The target is a KTSC domain-containing protein from the Bacteroidota/Chlorobiota group.

Target sequence: MSKEVDSYKLGNIQVIISETDDPNKFNVDCNDGTYHSEFTVRKYEYENYKRHMNQKIKNGYKAQYEEESGDSDNA

Starting nanobody, numbered sequentially along the chain: DVQLQESGGGLVQAGGSLRLSCAASGSVDLALSAGWWRQAPGKEREFVARIINGDFKILADSVKGRFTISIDSAENTLALQMNRLKPEDTAVYYCFAYDGRRYWGQGTQVTVSS

Backbone model:
Amino acid sequence: MSKEVDSYKLGNIQVIISETDDPNKFNVDCNDGTYHSEFTVRKYEYENYKRHMNQKIKNGYKAQYEEESGDSDNA
Amino acid sequence: DVQLQESGGGLVQAGGSLRLSCAASGSVDLALSAGWWRQAPGKEREFVARIINGDFKILADSVKGRFTISIDSAENTLALQMNRLKPEDTAVYYCFAYDGRRYWGQGTQVTVSS
């Protein structure tokens, strides 16, 4: 059973932070209505480096949409 | 040249599981960005799952909670664990990688019978 610690939006991306069975880690659940992402982060990093984590989330979604073309460049 | 080789496809009953693998030949590092797309007959190719820098995972809503993507950096192989399979998961599954260039595998068939 996990407890929600925080929730917020990064543009269209809903982010939910919750506790895990590891007392030193949070779960990060991201969803923009089309794609879902989920990972863990150390509580120290969340508490002290949240802007970096949020930028990583935004960069990951941006890369996903940019690479969604599906065209192959290899022969 | 870089080649991506999928394996692990097959026929399975609904509710069952399959594990797909993708191995790269050549110099591409799957840990940078790699994933899976699928295409069912008569449908457009559909995104399934992707992993970036070995840790940031993205999944389509339709497979969330059922599929798990992972990478073995030592073996340079990508895996997709597919659980609680449904007939609608039936498709050809393509391995995809990106390292500044886009790479595609030839596909492996997954068929889920009811």

All structures and binding outcomes here are computed predictions, and none was measured.

## Mutant 1: Y103→L

Y103→L, in the binder's CDR3, was predicted to be neutral for binding. Neither the starting nanobody nor the mutant found a reliable position on the target, so there were no contacts to compare. The starting design was kept.

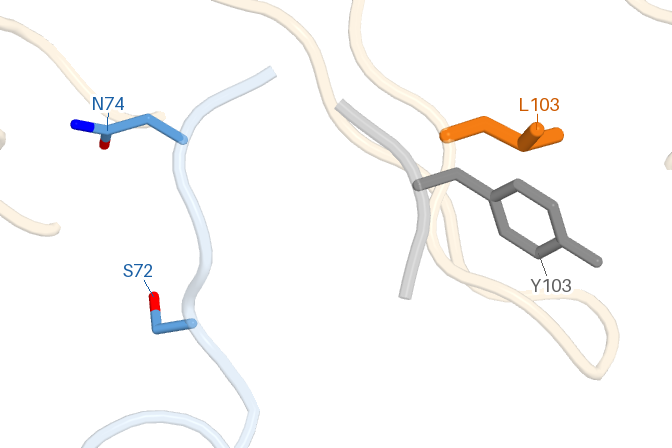
Y103→L near target S72 and N74, with the old side chain in gray, the new one in orange and target residues in blue. The close-ups each come from a single predicted structure, whose polar contacts are dashed; the description keeps to bonds found in a majority of the models.

## Mutant 2: V28→I and L32→Y

It seemed that V28→I and L32→Y left predicted affinity about where it was. Both enlarged CDR1 side chains, but the binding mode remained uncertain and neither was carried forward.

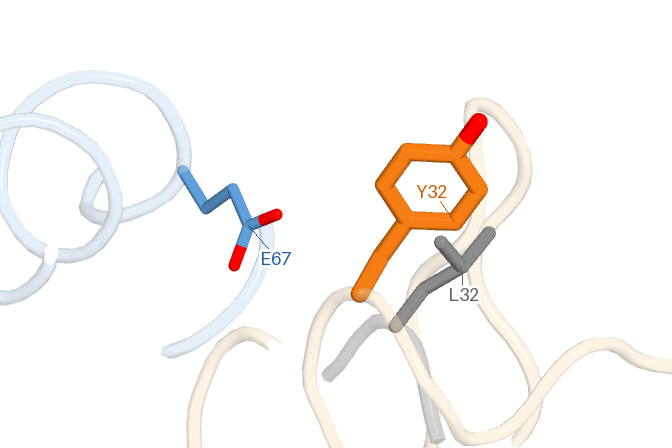
L32→Y near target E67, with the old binder overlaid on the new pose.

## Mutant 3: I52→L and I58→E

Given I52→L and I58→E in CDR2, predicted binding dropped. Replacing a hydrophobic side chain with a charged one was the bigger chemical change, but without a trustworthy pose neither mutation could be blamed.

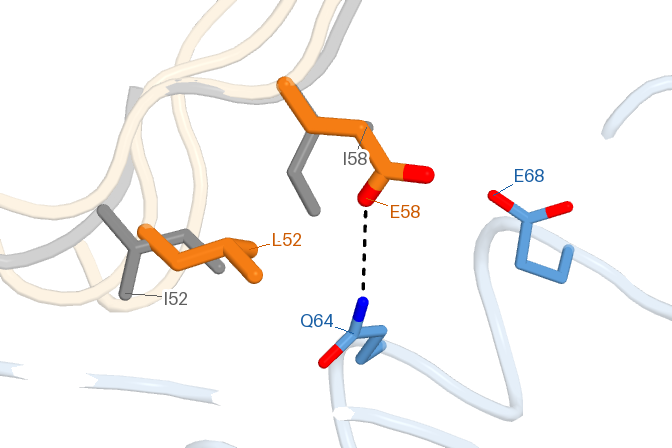
I58→E and I52→L with target Q64 and E68, the old binder overlaid on the new pose.

## Mutant 4: R50→H and R102→N

R50→H in CDR2 and R102→N in CDR3 were computed to be unfavorable for binding. Losing arginines may have reduced attraction to this acidic target, though there were no dependable contacts to support that idea.

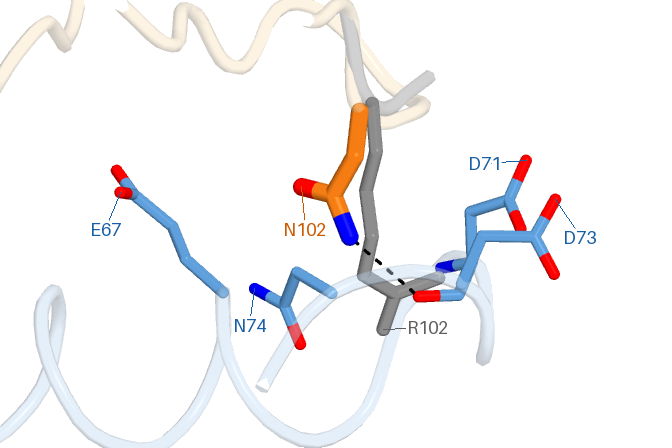
R102→N with target E67, D71, D73 and N74, the old binder overlaid on the new pose.

## Mutant 5: F96→Y and Y98→F

F96→Y and Y98→F appeared to leave modelled affinity roughly unchanged. One CDR3 ring gained a hydroxyl and another lost one, and the nanobody still had no clear placement.

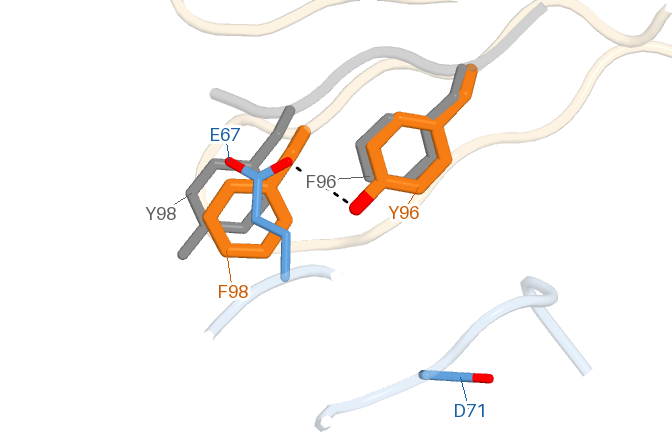
F96→Y and Y98→F near target E67 and D71.

## Mutant 6: F56→L

With F56→L, predicted binding fell. This CDR2 mutation exchanged an aromatic ring for a smaller, branched side chain. Both poses were too uncertain to explain the loss, and the starting design remained the best design so far.

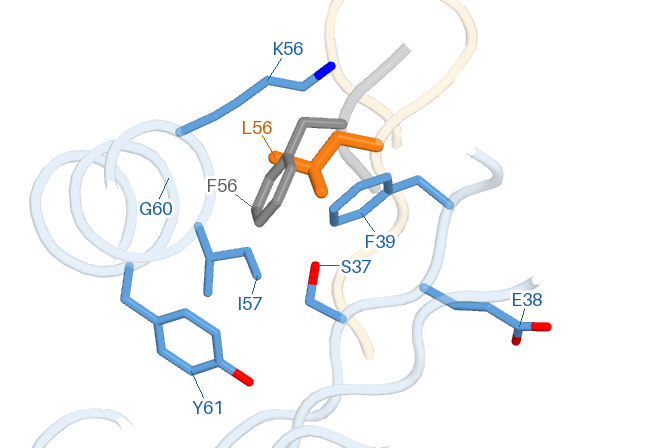
F56→L among target S37, F39, K56, I57 and G60.

## Mutant 7: F56→W and Y103→E

F56→W and Y103→E were predicted to be strongly favorable for binding. The nanobody now took up a defined position. Its W56 hydrogen-bonded to target S37 and lay against target S37, F39, K56, I57 and G60, where a strand meets a helix. Tryptophan offers both a broad ring and an NH donor, which plausibly suited this partly polar site.

Binder E103 made no lasting contact, making W56 the likelier cause, although this pair could not separate them. Both mutations went into the new best design so far.

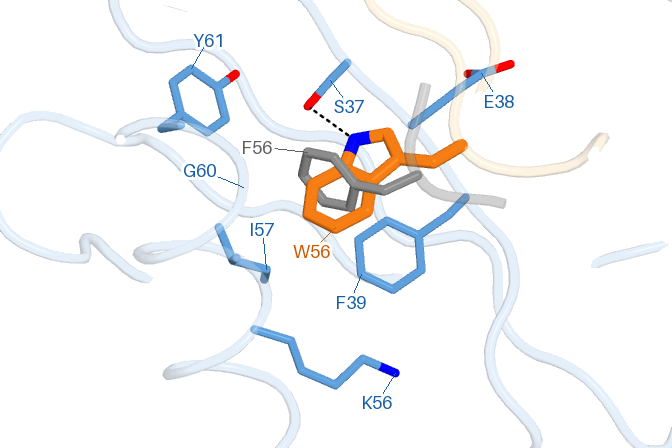
F56→W among target S37, F39, K56, I57 and G60.

## Mutant 8: K57→F and L59→M

It seemed that K57→F and L59→M lowered predicted affinity. These CDR2 positions kept their backbone hydrogen bonds to target E38 and H36, respectively, and the new phenylalanine leaned on E38. However, binder W56 lost its hydrogen bond and packing with target S37, which may have outweighed that gain. The pair was dropped.

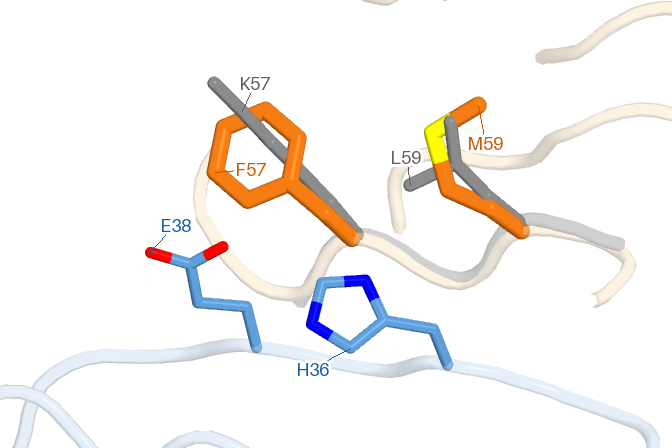
K57→F and L59→M beside target H36 and E38.

## Mutant 9: I58→F

Given I58→F, predicted binding rose. The isoleucine had touched target Y35, S37 and Q64. Phenylalanine gave up Y35, kept the others and reached G60 and Y61 on the target helix, while binder R50 gained packing against target Q64. Glycine leaves room on a helix surface, and the flat ring probably filled it better. This became the best design so far.

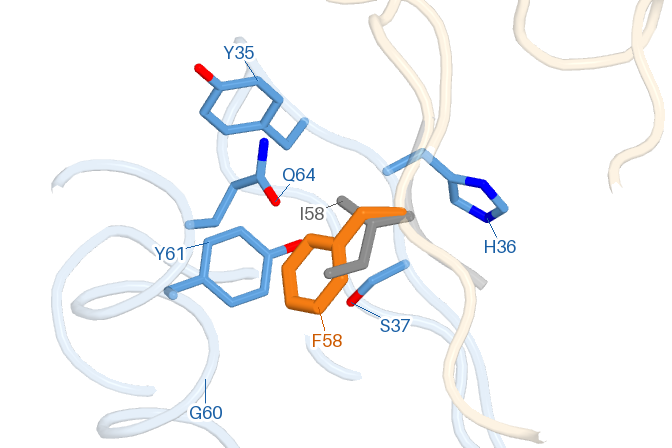
I58→F with target Y35, S37, G60, Y61 and Q64.

## Mutant 10: W56→I and L59→H

W56→I and L59→H were unfavorable for binding in the prediction. Binder I56 still met target F39 and K56, but lost the hydrogen bond to S37 and the packing with E38, I57 and G60. Binder H59 preserved the backbone bond to target H36.

New interactions, including salt bridges from binder R50 to target E67 and binder D55 to target K56, did not compensate. The smaller side chain at binder position 56 was the likelier problem.

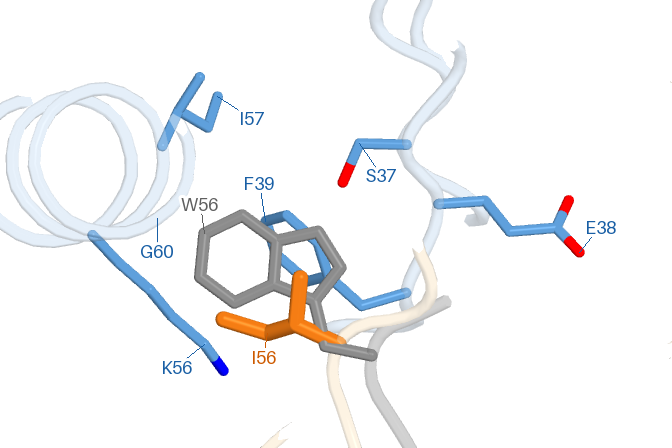
W56→I among target S37, E38, F39, K56, I57 and G60.

## Mutant 11: R50→W and L59→N

R50→W and L59→N appeared to leave modelled affinity far lower. Binder R50 had hydrogen-bonded to target Q64 and rested against Q64 and E67, while binder L59 had paired with the backbone of target H36. The mutant had no reliable pose. A rigid ring may have been a poor substitute for a flexible, charged side chain here, but L59→N could also have contributed.

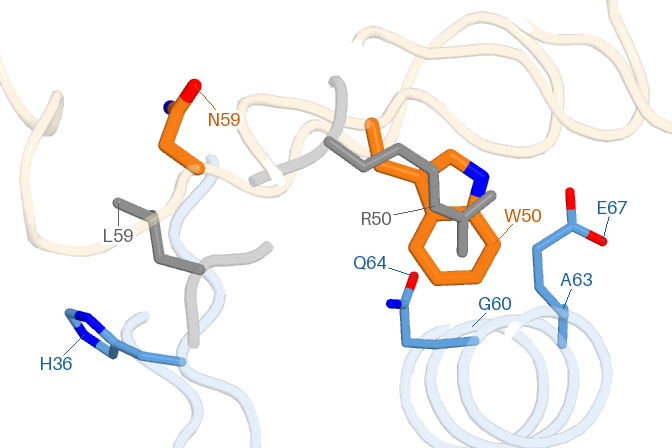
R50→W and L59→N with target H36, Q64 and E67.

## Mutant 12: K57→T and Y98→L

With K57→T and Y98→L, predicted binding rose. Binder T57 kept the backbone pairing with target E38 and added hydrogen bonds involving target S37 and the E38 backbone. Threonine favors extended strands and carries a short hydroxyl arm, so it plausibly suited this edge.

In CDR3, L98 gave up the tyrosine's hydrogen bond to the backbone of target D73 and its packing with D73 and A75. Binder F47 gained contact with target E68, while binder R50 stopped packing against target Q64 and E67. Neither mutation could be credited alone, and both entered the best design so far.

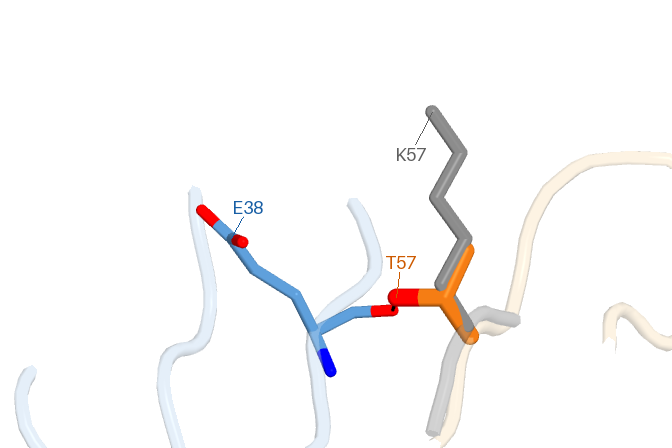
K57→T beside target E38.

## Mutant 13: R50→G and R101→K

R50→G and R101→K were computed to be highly unfavorable for binding. The defined pose disappeared. Glycine removed the side chain that had hydrogen-bonded to target Q64, whereas the CDR3 swap was conservative and affected a residue with no stable contact. That pointed to binder R50 without proving it.

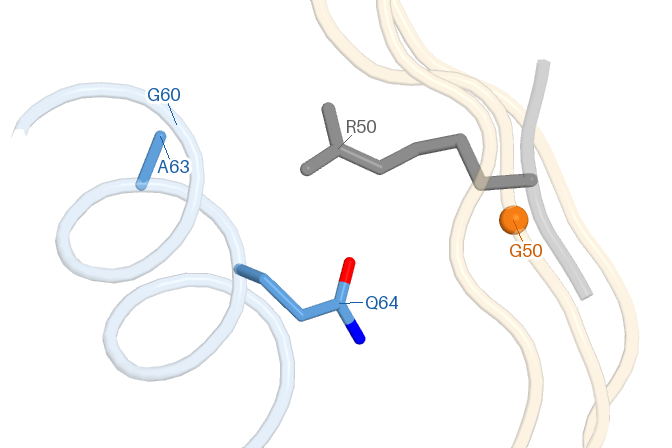
R50→G near target G60, A63 and Q64.

## Mutant 14: D55→L and F96→Y

It seemed that D55→L and F96→Y reduced predicted affinity. Binder D55, in CDR2, had only grazed target E38, F39 and T40, and leucine grazed E38 and F39. Either ring at binder position 96 just brushed target E67. These faint contacts did not explain the decline, and neither mutation was kept.

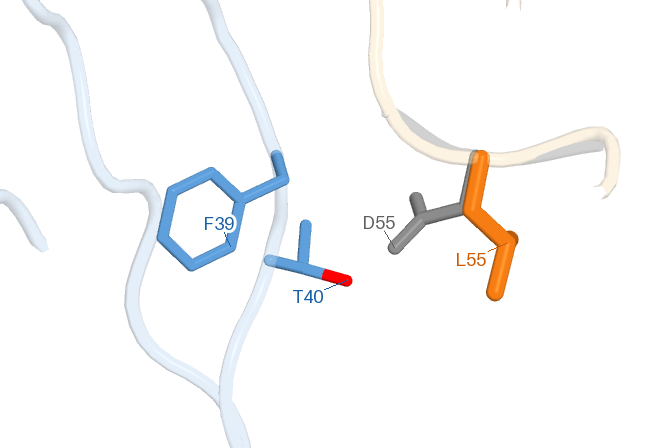
D55→L near target F39 and T40.

## Mutant 15: L59→D and R102→I

Given L59→D and R102→I, modelled binding dropped. Binder D59 kept its backbone bond to target H36 and added a further hydrogen bond and packing there. But binder I102 traded the arginine's salt bridge with target E67 for contact with target S72, and binder F47 lost touch with target E68. Weaker hold on this acidic part of the helix may have been the cost.

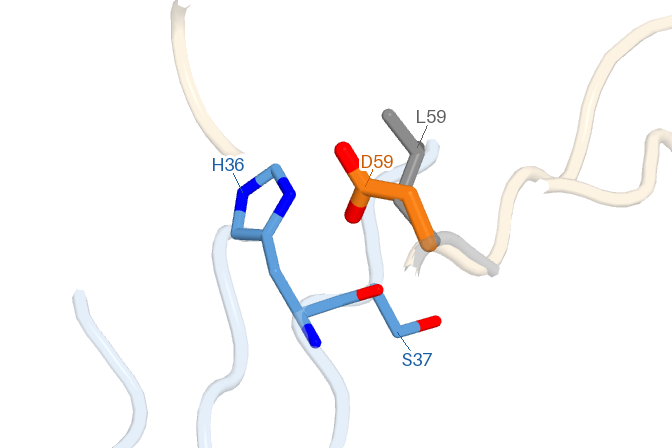
L59→D beside target H36 and S37.

## Mutant 16: F96→Y

F96→Y alone was predicted to be neutral for binding. The phenylalanine had been in marginal contact with target E67, and the tyrosine made no consistent contact. It was not adopted, but the result suggested that D55→L had driven the decline in mutant 14.

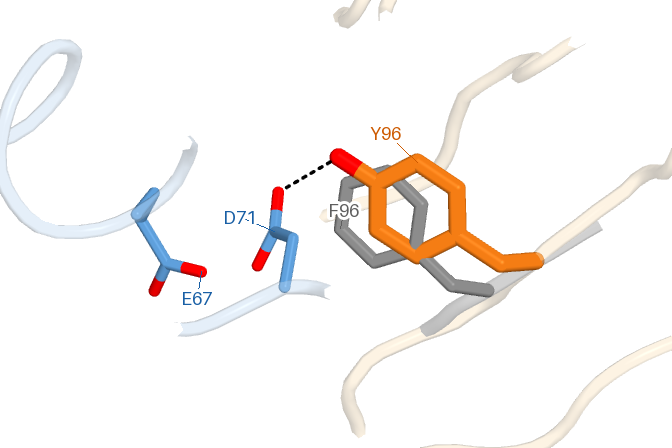
F96→Y near target E67 and D71.

## Mutant 17: W56→F and R102→N

W56→F and R102→N appeared to leave predicted affinity much lower. The mutant lost its clear placement. Phenylalanine lacks the NH with which binder W56 could bond to target S37, and neutral asparagine cannot replace the salt bridge from binder R102 to target E67. Either loss could have mattered.

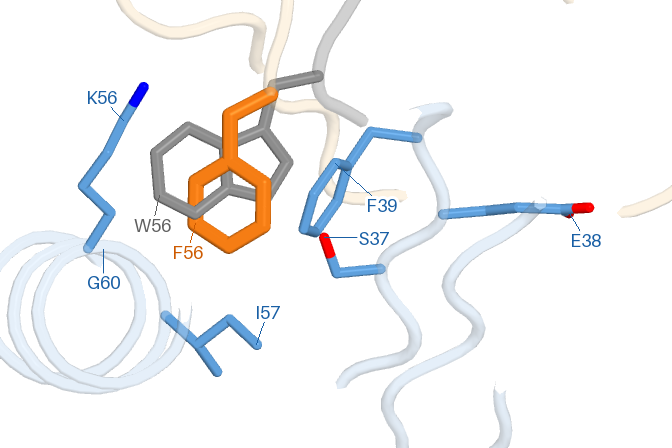
W56→F among target S37, F39, K56, I57 and G60.

## Mutant 18: T57→D and F96→Y

With T57→D and F96→Y, predicted binding fell sharply. Binder D57 retained the threonine's hydrogen bonds to target S37 and E38, and binder Y96 gained one to target E67. But the aspartate put a negative charge close to that of target E38. Since F96→Y alone had changed little, this repulsion was the most likely explanation.

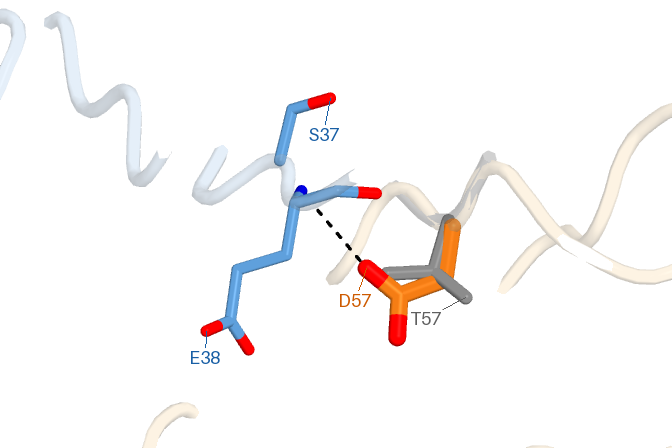
T57→D beside target S37 and E38.

## Mutant 19: W56→F

W56→F alone was computed to be strongly unfavorable for binding. Phenylalanine still sat against target S37, E38, F39, K56 and G60, but lost the hydrogen bond to S37 and the contact with I57. Binder T57 also lost its bond to target S37, and binder D61 moved off target G33. New packing between binder R50 and target E67 did not make up for this. The single mutation isolated tryptophan's importance, which probably came from both its size and its NH.

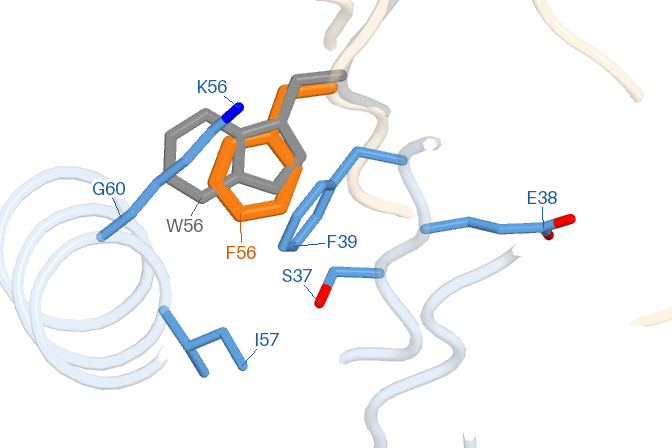
W56→F with target S37, E38, F39, K56, I57 and G60.

The best design overall was mutant 12, carrying F56→W, K57→T, I58→F, Y98→L and Y103→E. It had a confidently modelled interface and was predicted to bind far better than the starting nanobody.

Final sequence: DVQLQESGGGLVQAGGSLRLSCAASGSVDLALSAGWWRQAPGKEREFVARIINGDWTFLADSVKGRFTISIDSAENTLALQMNRLKPEDTAVYYCFALDGRREWGQGTQVTVSS

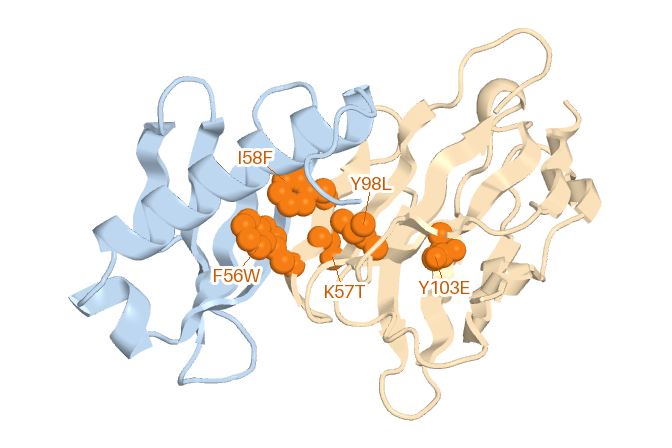
The final complex, with the target in pale blue, the binder in pale orange and side chains that differ from the start as orange spheres.

The predictions favored a binder whose CDR2 ran along the target's H36 to E38 strand and set aromatic rings against the neighboring helix. Binder position 56 did best with tryptophan, bonding to target S37 and covering F39, K56, I57 and G60. Position 58 preferred phenylalanine to isoleucine, reaching target G60 and Y61. Positions 57 and 59 supplied backbone pairing, with small, neutral threonine at 57 in the best design. No mutant that replaced L59 improved, though each carried a second mutation.

Around this core, the models favored keeping binder R50 by target Q64 and binder R102 by target E67, although neither was tested alone. The framework contributed too: binder W37 and F47 lay against the helix near target E68, binder D61 met target G33 and T34, and binder K64 met target H36. The predictions argued against a smaller side chain at binder position 56, a negative charge facing target E38, leucine in place of binder D55, and removing the arginines that faced the helix.